Editing a nanobody against a Chitinophagaceae acylphosphatase

A tryptophan is the most distinctive residue at this site on an acylphosphatase from Chitinophagaceae. It sits in a helix, among small alanines, a valine and several charged side chains. The binder is a 112-residue nanobody (VHH). All structures and binding effects here are computed rather than measured, and may be mistaken.

Target sequence: MPTQEWTISGRVQGVFYRASARQKAETLGLTGWVKNLPDGSVRLRATGPDGALAAMEAWCKVGPPGARVTEMQAQMLPEEQFDGFQIIR

Starting binder: EVQLVESGGGLVQAGGSLRLSCVASGITIRKNIMAWYRQPPGNERDWVATIFRGLTFYADSVKGRFTVSRDNAKNTLYLQMNSLEPEDTATYYCWDADKNIWGQGTLVTVSS

In silico complex, binder last:
């Protein structure tokens, strides 16, 4: 199954972005992680089928109600396996 | 009581066009991640397209030929399929990713 990474910029920290992303990823059956970066962005890496990754990408561009996403970078990565979906530091 | 009902499938010649509809009842789809999948005969279900708040995403095999859209007033998801090829023959399903609800499908057959 493919692995994809997103880096999401804007007002995305302190707005429950990571918790909401984990909940969405779990609903979509994705494994991976999400973390805050020191520059104020959020990074998310997920493994799963193409359709679930597309749904996750769509969600990431909007985020939870308190978020304001201004930019998102996406890249395909070599396949990586994860145990569930975790918020990491 | 929550349902997604696809319609608009049928037999069409290669090169033709078809528009599928997916009417939702018991839920409002405006804020949900919605998708189209297809299952070719004897194969697994493949992702086709996703729409969320005006953002659209497509599988490589359908880019440039298919367009996903929705009409929020009618609570309806659409898939416009142009330049159809025999390999597009499948049962097409709509999916509400937030509720994990599938429709029952509509058959599209593309003949040469």
């Amino acid at each position: 199954m493919p692995t994809q990474e997103w880096t999401i910029s804007g007002r995305v920290q302190g707005v429950f972005y990571r918790a909401s992303a984990r909940q969405k990823a779990e609903t979509l059956g994705l494994t991976g992680w999400v973390k805050n970066l020191p520059d104020g962005s959020v990074r998310l890496r997920a493994t799963g089928p193409d359709g679930a990754l597309a749904a996750m990408e769509a969600w990431c561009k909007v985020g939870p109600p308190g978020a304001r996403v201004t930019e998102m970078q996406a890249q395909m990565l070599p396949e990586e396996q994860f145990d569930g979906f975790q918020i990491i530091r | 009581e929550v349902q997604l009902v696809e319609s608009g499938g049928g037999l069409v010649q290669a090169g033709g066009s078809l528009r599928l509809s997916c009417v939702a009842s018991g839920i409002t789809i405006r804020k949900n991640i919605m998708a189209w999948y297809r299952q070719p005969p004897g194969n697994e279900r493949d992702w086709v397209a996703t729409i969320f708040r005006g953002l659209t995403f497509y599988a490589d095999s359908v880019k440039g030929r298919f367009t996903v859209s929705r009409d929020n007033a009618k609570n309806t998801l659409y898939l416009q399929m142009n330049s159809l090829e025999p390999e597009d023959t499948a049962t097409y399903y709509c999916w509400d990713a937030d509720k994990n609800i599938w429709g029952q499908g509509t058959l599209v057959t593309v003949s040469s």

Numbering runs sequentially along each chain and follows no antibody scheme. At the start, the binder's framework Trp47 rests on target Asp50, Gly51 and Ala54, and its CDR1 Ile33 on target Ala55. In CDR2, Phe52, Leu55 and Phe57 cover target Glu57, Ala58, Trp59, Lys61 and Val62. CDR3 Asp98 forms a salt bridge with target Lys24. Every edit is to the binder, and each variant is built from and compared with the incumbent, the best design so far.

Variant 1. With valine in place of Phe52 and tyrosine in place of Leu55, engagement of the target is predicted to wane sharply. In the incumbent, Phe52 lies against target Ala58, Trp59 and Val62, and Leu55 against target Lys61. One CDR2 side chain shrinks as the other grows, but the variant finds no reliable placement, so there are no new contacts to explain the loss. The starting design stays.

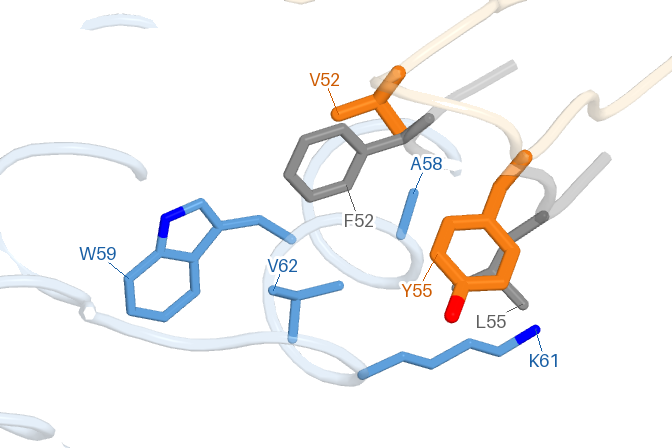
Valine in place of Phe52 and tyrosine in place of Leu55 near target Ala58, Trp59, Lys61 and Val62, with old side chains gray, new ones orange and target residues blue. In every panel, a dashed line is a polar contact in that particular model; the text counts only contacts that most of the models share.

Variant 2. For the variant with asparagine in place of Lys31 and isoleucine in place of Phe57, we'd expect binding to be stronger than the incumbent's. CDR1 position 31 makes no lasting contact before or after. In CDR2, Ile57 keeps the ring's contacts with target Glu57 and Ala58 and adds Ala54. A compact, branched side chain may nestle better against these alanines, though neither edit is tested alone. Both carry forward.

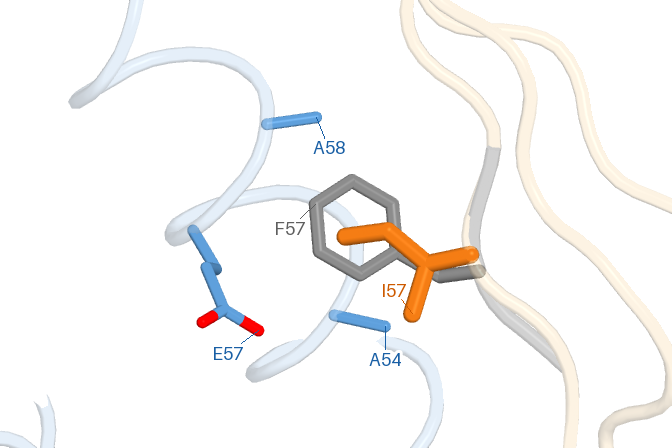
Isoleucine in place of Phe57, with target Ala54, Glu57 and Ala58.

Variant 3. Probably, arginine in place of Thr50 and tyrosine in place of Ile57 leave the binder holding the target far less tightly. CDR2 Thr50 only grazes target Gly51, Ala54 and Ala55, while Ile57 sits on target Ala54, Glu57 and Ala58. The variant's position is uncertain. Both replacements are larger, and either may crowd this stretch of helix.

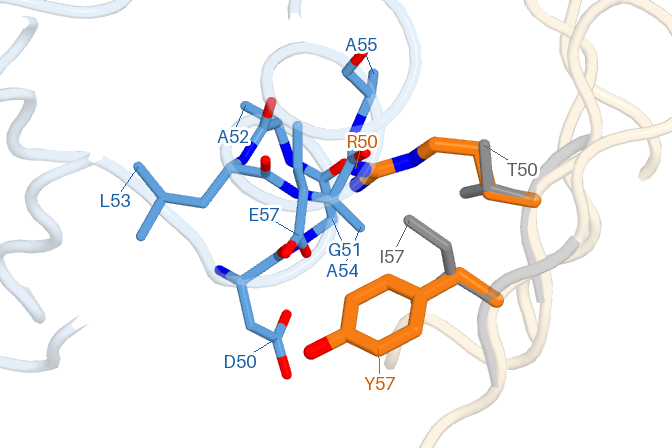
Arginine in place of Thr50 and tyrosine in place of Ile57, overlaid on the incumbent's pose near target Gly51, Ala54, Ala55 and Glu57.

Variant 4. Once aspartate is in place of Phe52 and tryptophan in place of Arg53, the binder is expected to grip much more loosely than the incumbent does. No dependable complex emerges. Aspartate would put a charge against nonpolar target Ala58, Trp59 and Val62, a plausible cost. The edit also removes an arginine that brushes target Val62, so the loss may be shared.

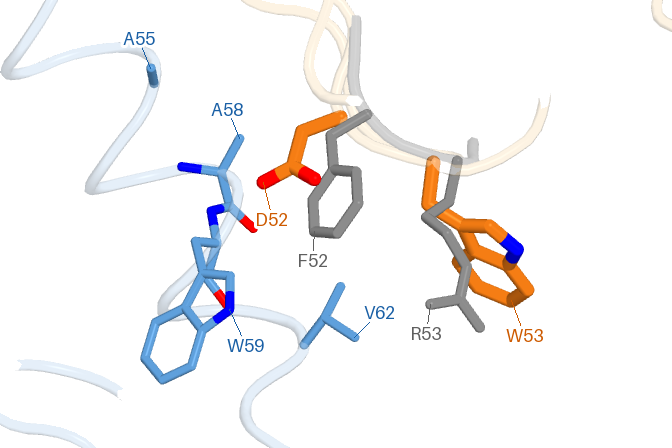
Aspartate in place of Phe52 and tryptophan in place of Arg53, overlaid on the incumbent's pose near target Ala58, Trp59 and Val62.

Variant 5. With leucine in place of Arg53 and tyrosine in place of Asp98, predicted binding weakens greatly. The model cannot settle on a placement. Neutral tyrosine cannot reproduce the salt bridge to target Lys24, which may matter, but the accompanying edit beside target Val62 could contribute too.

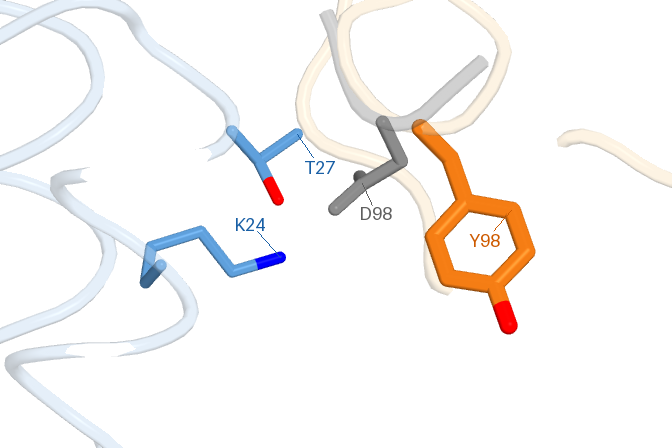
Tyrosine in place of Asp98, overlaid on the incumbent's pose near target Lys24 and Thr27.

Variant 6. With asparagine in place of Arg53 and valine in place of Trp95, computed engagement falls steeply. Asn53 sits against target Val62, which the arginine only skims, while Val95 loses the light touch of CDR3 Trp95 on target Leu28. These small shifts hardly explain so large a drop. The tryptophan might also support the nanobody's own structure.

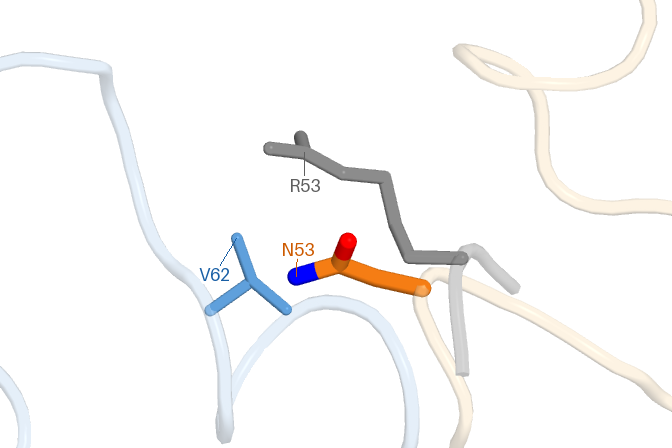
Asparagine in place of Arg53, with target Val62.

Variant 7. For the variant with histidine in place of Asp98, we'd expect binding to be far weaker than the incumbent's. This single edit removes the carboxylate that pairs with target Lys24, and no credible binding arrangement remains. Histidine is mostly neutral and sometimes positive, so the result suggests that this lysine needs an acidic partner.

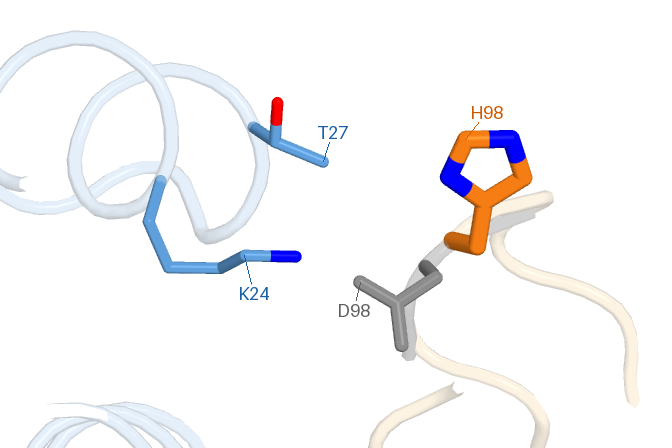
Histidine in place of Asp98, with target Lys24 and Thr27.

Variant 8. Serine in place of Thr50 and methionine in place of Ala97 probably leave the binder attached much less tightly. The original residues make only glancing contacts, Thr50 with target Gly51, Ala54 and Ala55, and CDR3 Ala97 with target Thr27 and Leu28. The variant cannot be placed reliably. Serine gives up a methyl group and methionine needs more room, and either could spoil a close fit.

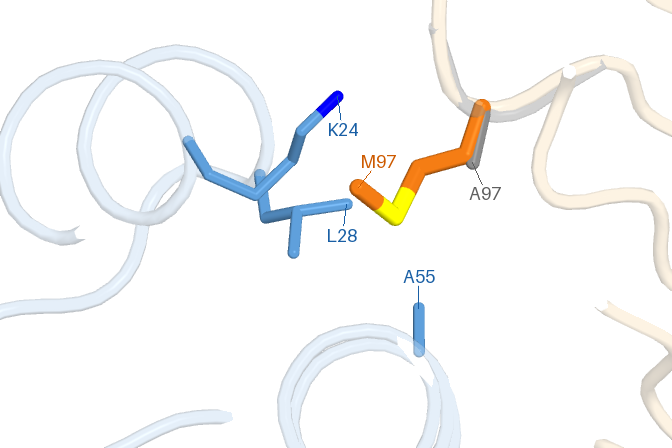
Methionine in place of Ala97, overlaid on the incumbent's pose near target Lys24, Leu28 and Ala55.

Variant 9. Once arginine is in place of Ile33 and glutamate in place of Trp95, the modelled grip is far looser than the incumbent's. The old side chains meet target Ala55 and, faintly, Leu28; the new ones have no settled position. Both edits bring charge to nonpolar surface, where shedding water is likely to be costly.

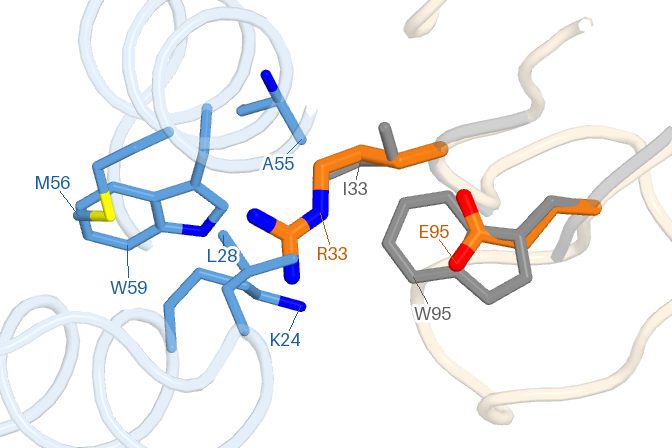
Arginine in place of Ile33 and glutamate in place of Trp95, overlaid on the incumbent's pose near target Lys24, Leu28, Ala55 and Trp59.

Variant 10. With tyrosine in place of Leu55, predicted binding improves. Leucine lies against target Lys61 alone. Tyrosine keeps that contact, spreads onto target Glu57 and Ala58, and hydrogen-bonds to Glu57, while binder Arg53 settles onto target Val62. A ring with a polar tip seems suited to these long charged side chains, which offer both carbon surface and hydrogen-bonding partners. The edit, which fared poorly in the company of variant 1, now carries forward.

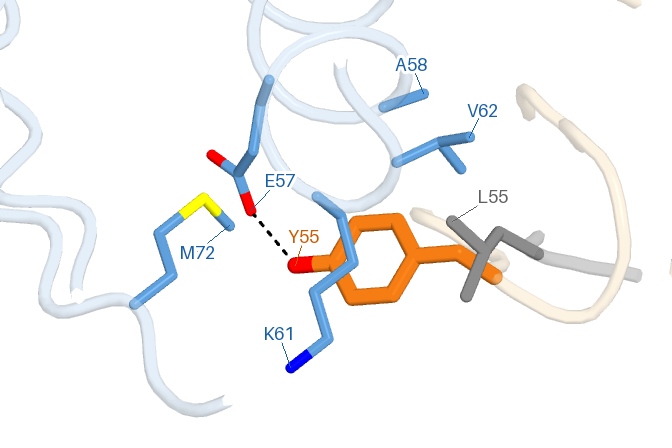
Tyrosine in place of Leu55, with target Glu57, Ala58, Lys61, Val62 and Met72.

Variant 11. With valine in place of Phe52 and arginine in place of Lys99, engagement of the target is predicted to intensify. Val52 keeps target Ala58 and Val62 but gives up Trp59. Target Ala58 gains binder Ile33 as a partner and loses binder Tyr55. CDR3 position 99 has no persistent contact either way. The smaller side chain may let CDR1 approach the helix, though the two edits cannot be separated. Both carry forward.

The Val52 and Tyr55 pair of variant 1 is thus back, now alongside Asn31, Ile57 and Arg99. Its effect appears to depend on those surroundings, perhaps most on nearby Ile57.

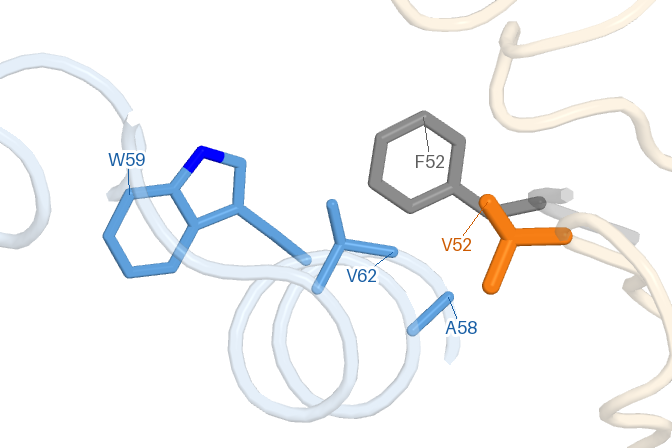
Valine in place of Phe52, with target Ala58, Trp59 and Val62.

Variant 12. For the variant with leucine in place of Thr50, we'd expect binding to be much weaker than the incumbent's. Thr50 now rests on target Ala54, whereas leucine yields no trustworthy complex. Extra nonpolar bulk does not help here. The space may be too tight, or threonine's hydroxyl and branched shape may both matter.

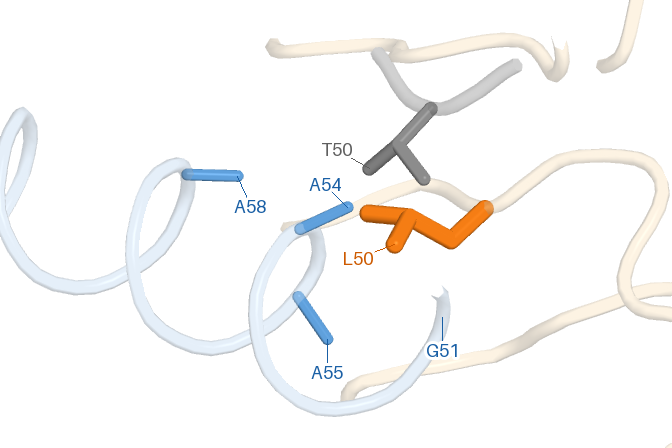
Leucine in place of Thr50, with target Gly51, Ala54, Ala55 and Ala58.

Variant 13. Probably, asparagine in place of Thr50 and serine in place of Arg53 leave the binder holding on far less tightly. The edits replace the residues lying on target Ala54 and Val62, and the variant's placement is unresolved. Both new side chains offer little carbon surface to these nonpolar partners, which may account for the loss.

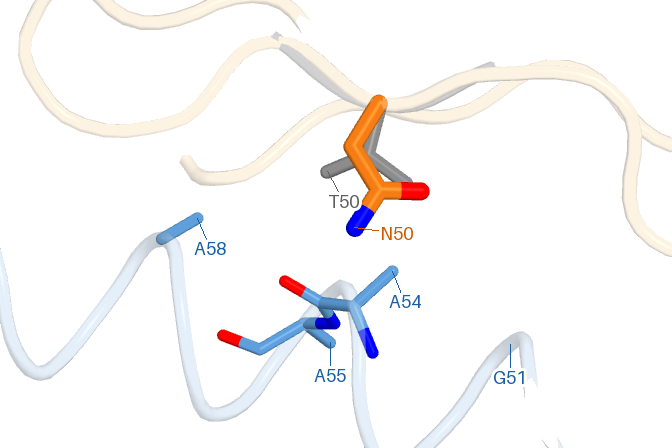
Asparagine in place of Thr50, overlaid on the incumbent's pose near target Gly51, Ala54, Ala55 and Ala58.

Variant 14. Once phenylalanine is in place of Arg53, the binder is expected to grip much more loosely than the incumbent does. Arg53 leans on target Val62, and although a ring might seem a natural partner for valine, no convincing arrangement forms. Arginine's reach, flexibility or charge may be needed; its single contact does not reveal which.

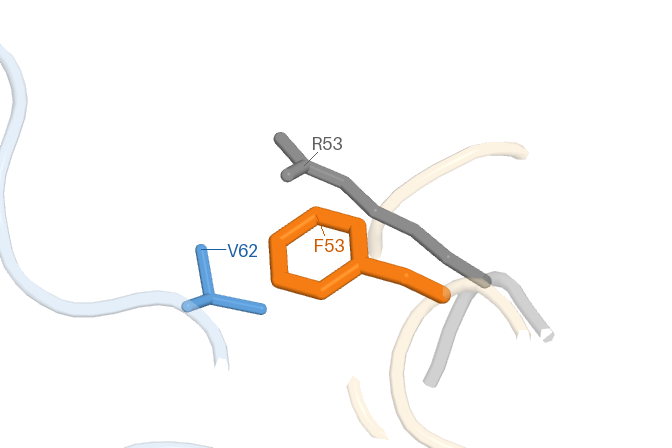
Phenylalanine in place of Arg53, overlaid on the incumbent's pose near target Val62.

Variant 15. With leucine in place of Val52, predicted binding holds steady. Leucine covers the same target Ala58 and Val62. Binder Ile33 trades target Ala58 for Lys24, and binder Tyr55 regains target Ala58. The patch seems to accept either aliphatic side chain as the neighbors adjust. The incumbent keeps Val52.

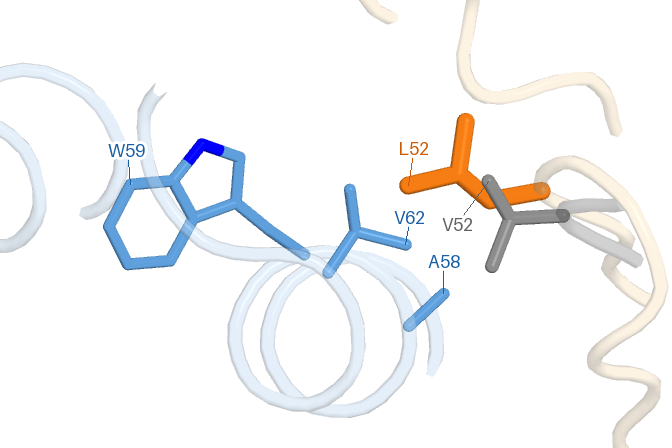
Leucine in place of Val52, with target Ala58, Trp59 and Val62.

Variant 16. With leucine in place of Tyr55, modelled engagement drops sharply. The incumbent's tyrosine hydrogen-bonds to target Glu57 and lies against Glu57, Lys61 and the strand residue Met72. Leucine has neither the hydroxyl nor the reach, and the variant has no clear placement. Earlier incumbents manage with Leu55, so the design may lean more on tyrosine now that position 52 is smaller.

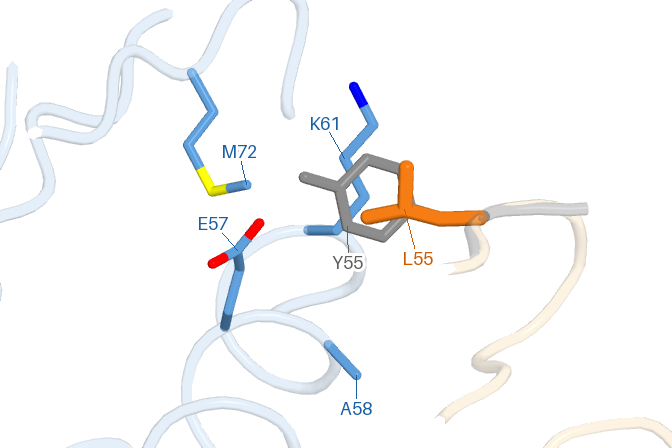
Leucine in place of Tyr55, overlaid on the incumbent's pose near target Glu57, Ala58, Lys61 and Met72.

Variant 17. For the variant with serine in place of Ile33 and aspartate in place of Thr50, we'd expect binding to be far weaker than the incumbent's. Ile33 now spans target Ala55, Ala58 and Trp59, and Thr50 meets target Ala54. No reliable complex forms. Serine would probably leave a gap, and aspartate would press a charge against alanine.

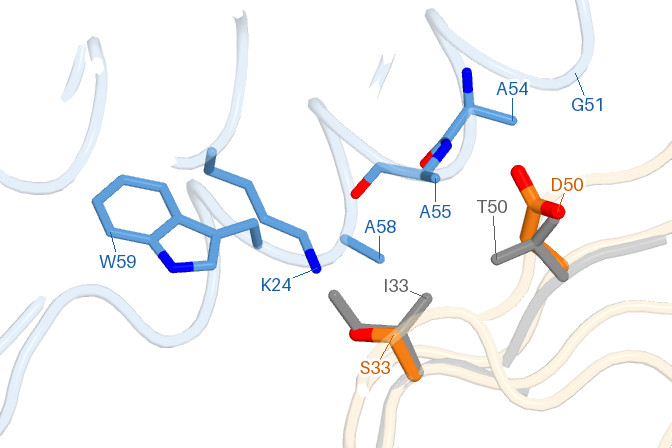
Serine in place of Ile33 and aspartate in place of Thr50, overlaid on the incumbent's pose near target Ala54, Ala55, Ala58 and Trp59.

Variant 18. Phenylalanine in place of Arg53 and arginine in place of Tyr55 probably leave the binder bound much less tightly. Arg55 could in principle pair with target Glu57, but it would also approach positive Lys61, and the model gives no firm placement. Since Phe53 alone causes a large predicted loss, this says little about Arg55 itself.

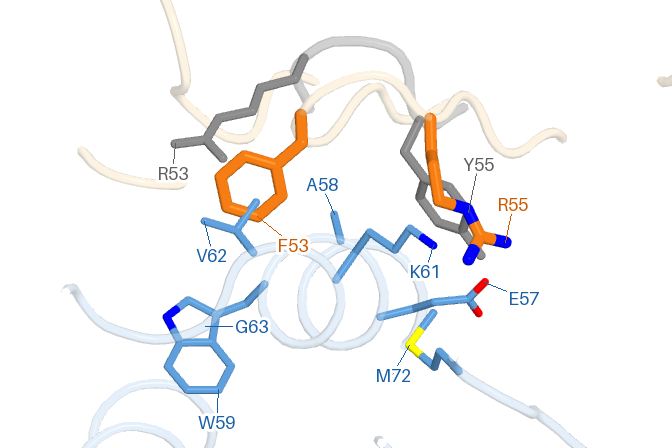
Phenylalanine in place of Arg53 and arginine in place of Tyr55, overlaid on the incumbent's pose near target Glu57, Lys61, Val62 and Met72.

Variant 19. Once leucine is in place of Ile33 and threonine in place of Asp98, the computed grip is far looser than the incumbent's. The variant's position is again uncertain. Threonine cannot form the salt bridge with target Lys24, which may be explanation enough given variant 7. Whether leucine could serve against target Ala55, Ala58 and Trp59 remains open.

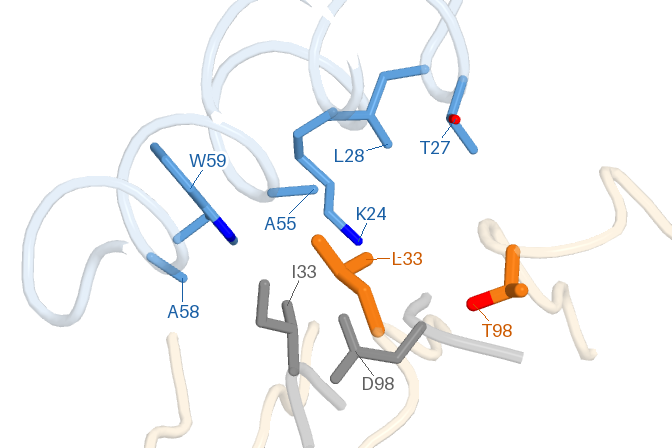
Leucine in place of Ile33 and threonine in place of Asp98, with target Lys24, Ala55, Ala58 and Trp59.

The best design overall is variant 11, which differs from the start at Asn31, Val52, Tyr55, Ile57 and Arg99. It is predicted to bind far better than the starting binder, and its interface is modelled with confidence.

Final binder: EVQLVESGGGLVQAGGSLRLSCVASGITIRNNIMAWYRQPPGNERDWVATIVRGYTIYADSVKGRFTVSRDNAKNTLYLQMNSLEPEDTATYYCWDADRNIWGQGTLVTVSS

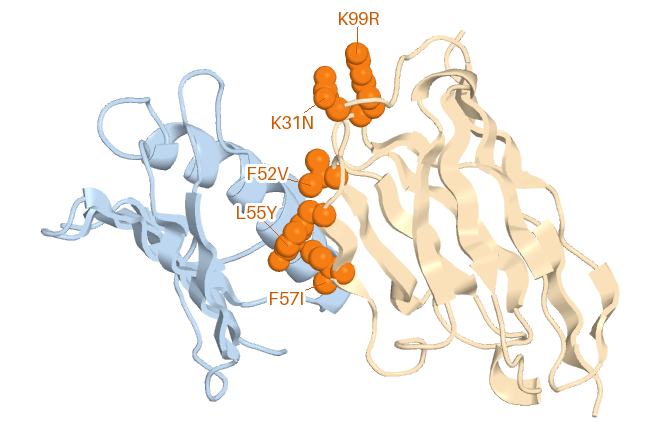
The whole final complex, with the target pale blue, the binder pale orange and the side chains that differ from the start as orange spheres.

For this target, the predictions favor compact binder side chains along the alanine-rich helix: Ile33 on target Ala55, Ala58 and Trp59, Thr50 on target Ala54, valine or leucine at 52 on target Ala58 and Val62, and Ile57 on target Ala54 and Glu57. Binder Trp47 covers target Asp50, Gly51 and Ala54 in both the starting and final designs, but is never varied.

Around that core, they favor Tyr55 for its hydrogen bond to target Glu57 and its reach to Lys61 and Met72, Arg53 against target Val62, and acidic Asp98 opposite target Lys24. Single edits support each of these choices, as they do Thr50. Binder Asn31 and Arg99 make no steady target contact, and their contribution is unknown.

The predictions argue against removing the acid at binder position 98, or placing leucine at 50, phenylalanine at 53 or, in the final design, leucine at 55. Paired edits suggest, less firmly, avoiding charge at 33, 50 and 52 and disturbing Trp95 or Ala97. They also favor judging CDR2 edits in context, since the same pair can accompany a large predicted loss in one design and belong to the best in another.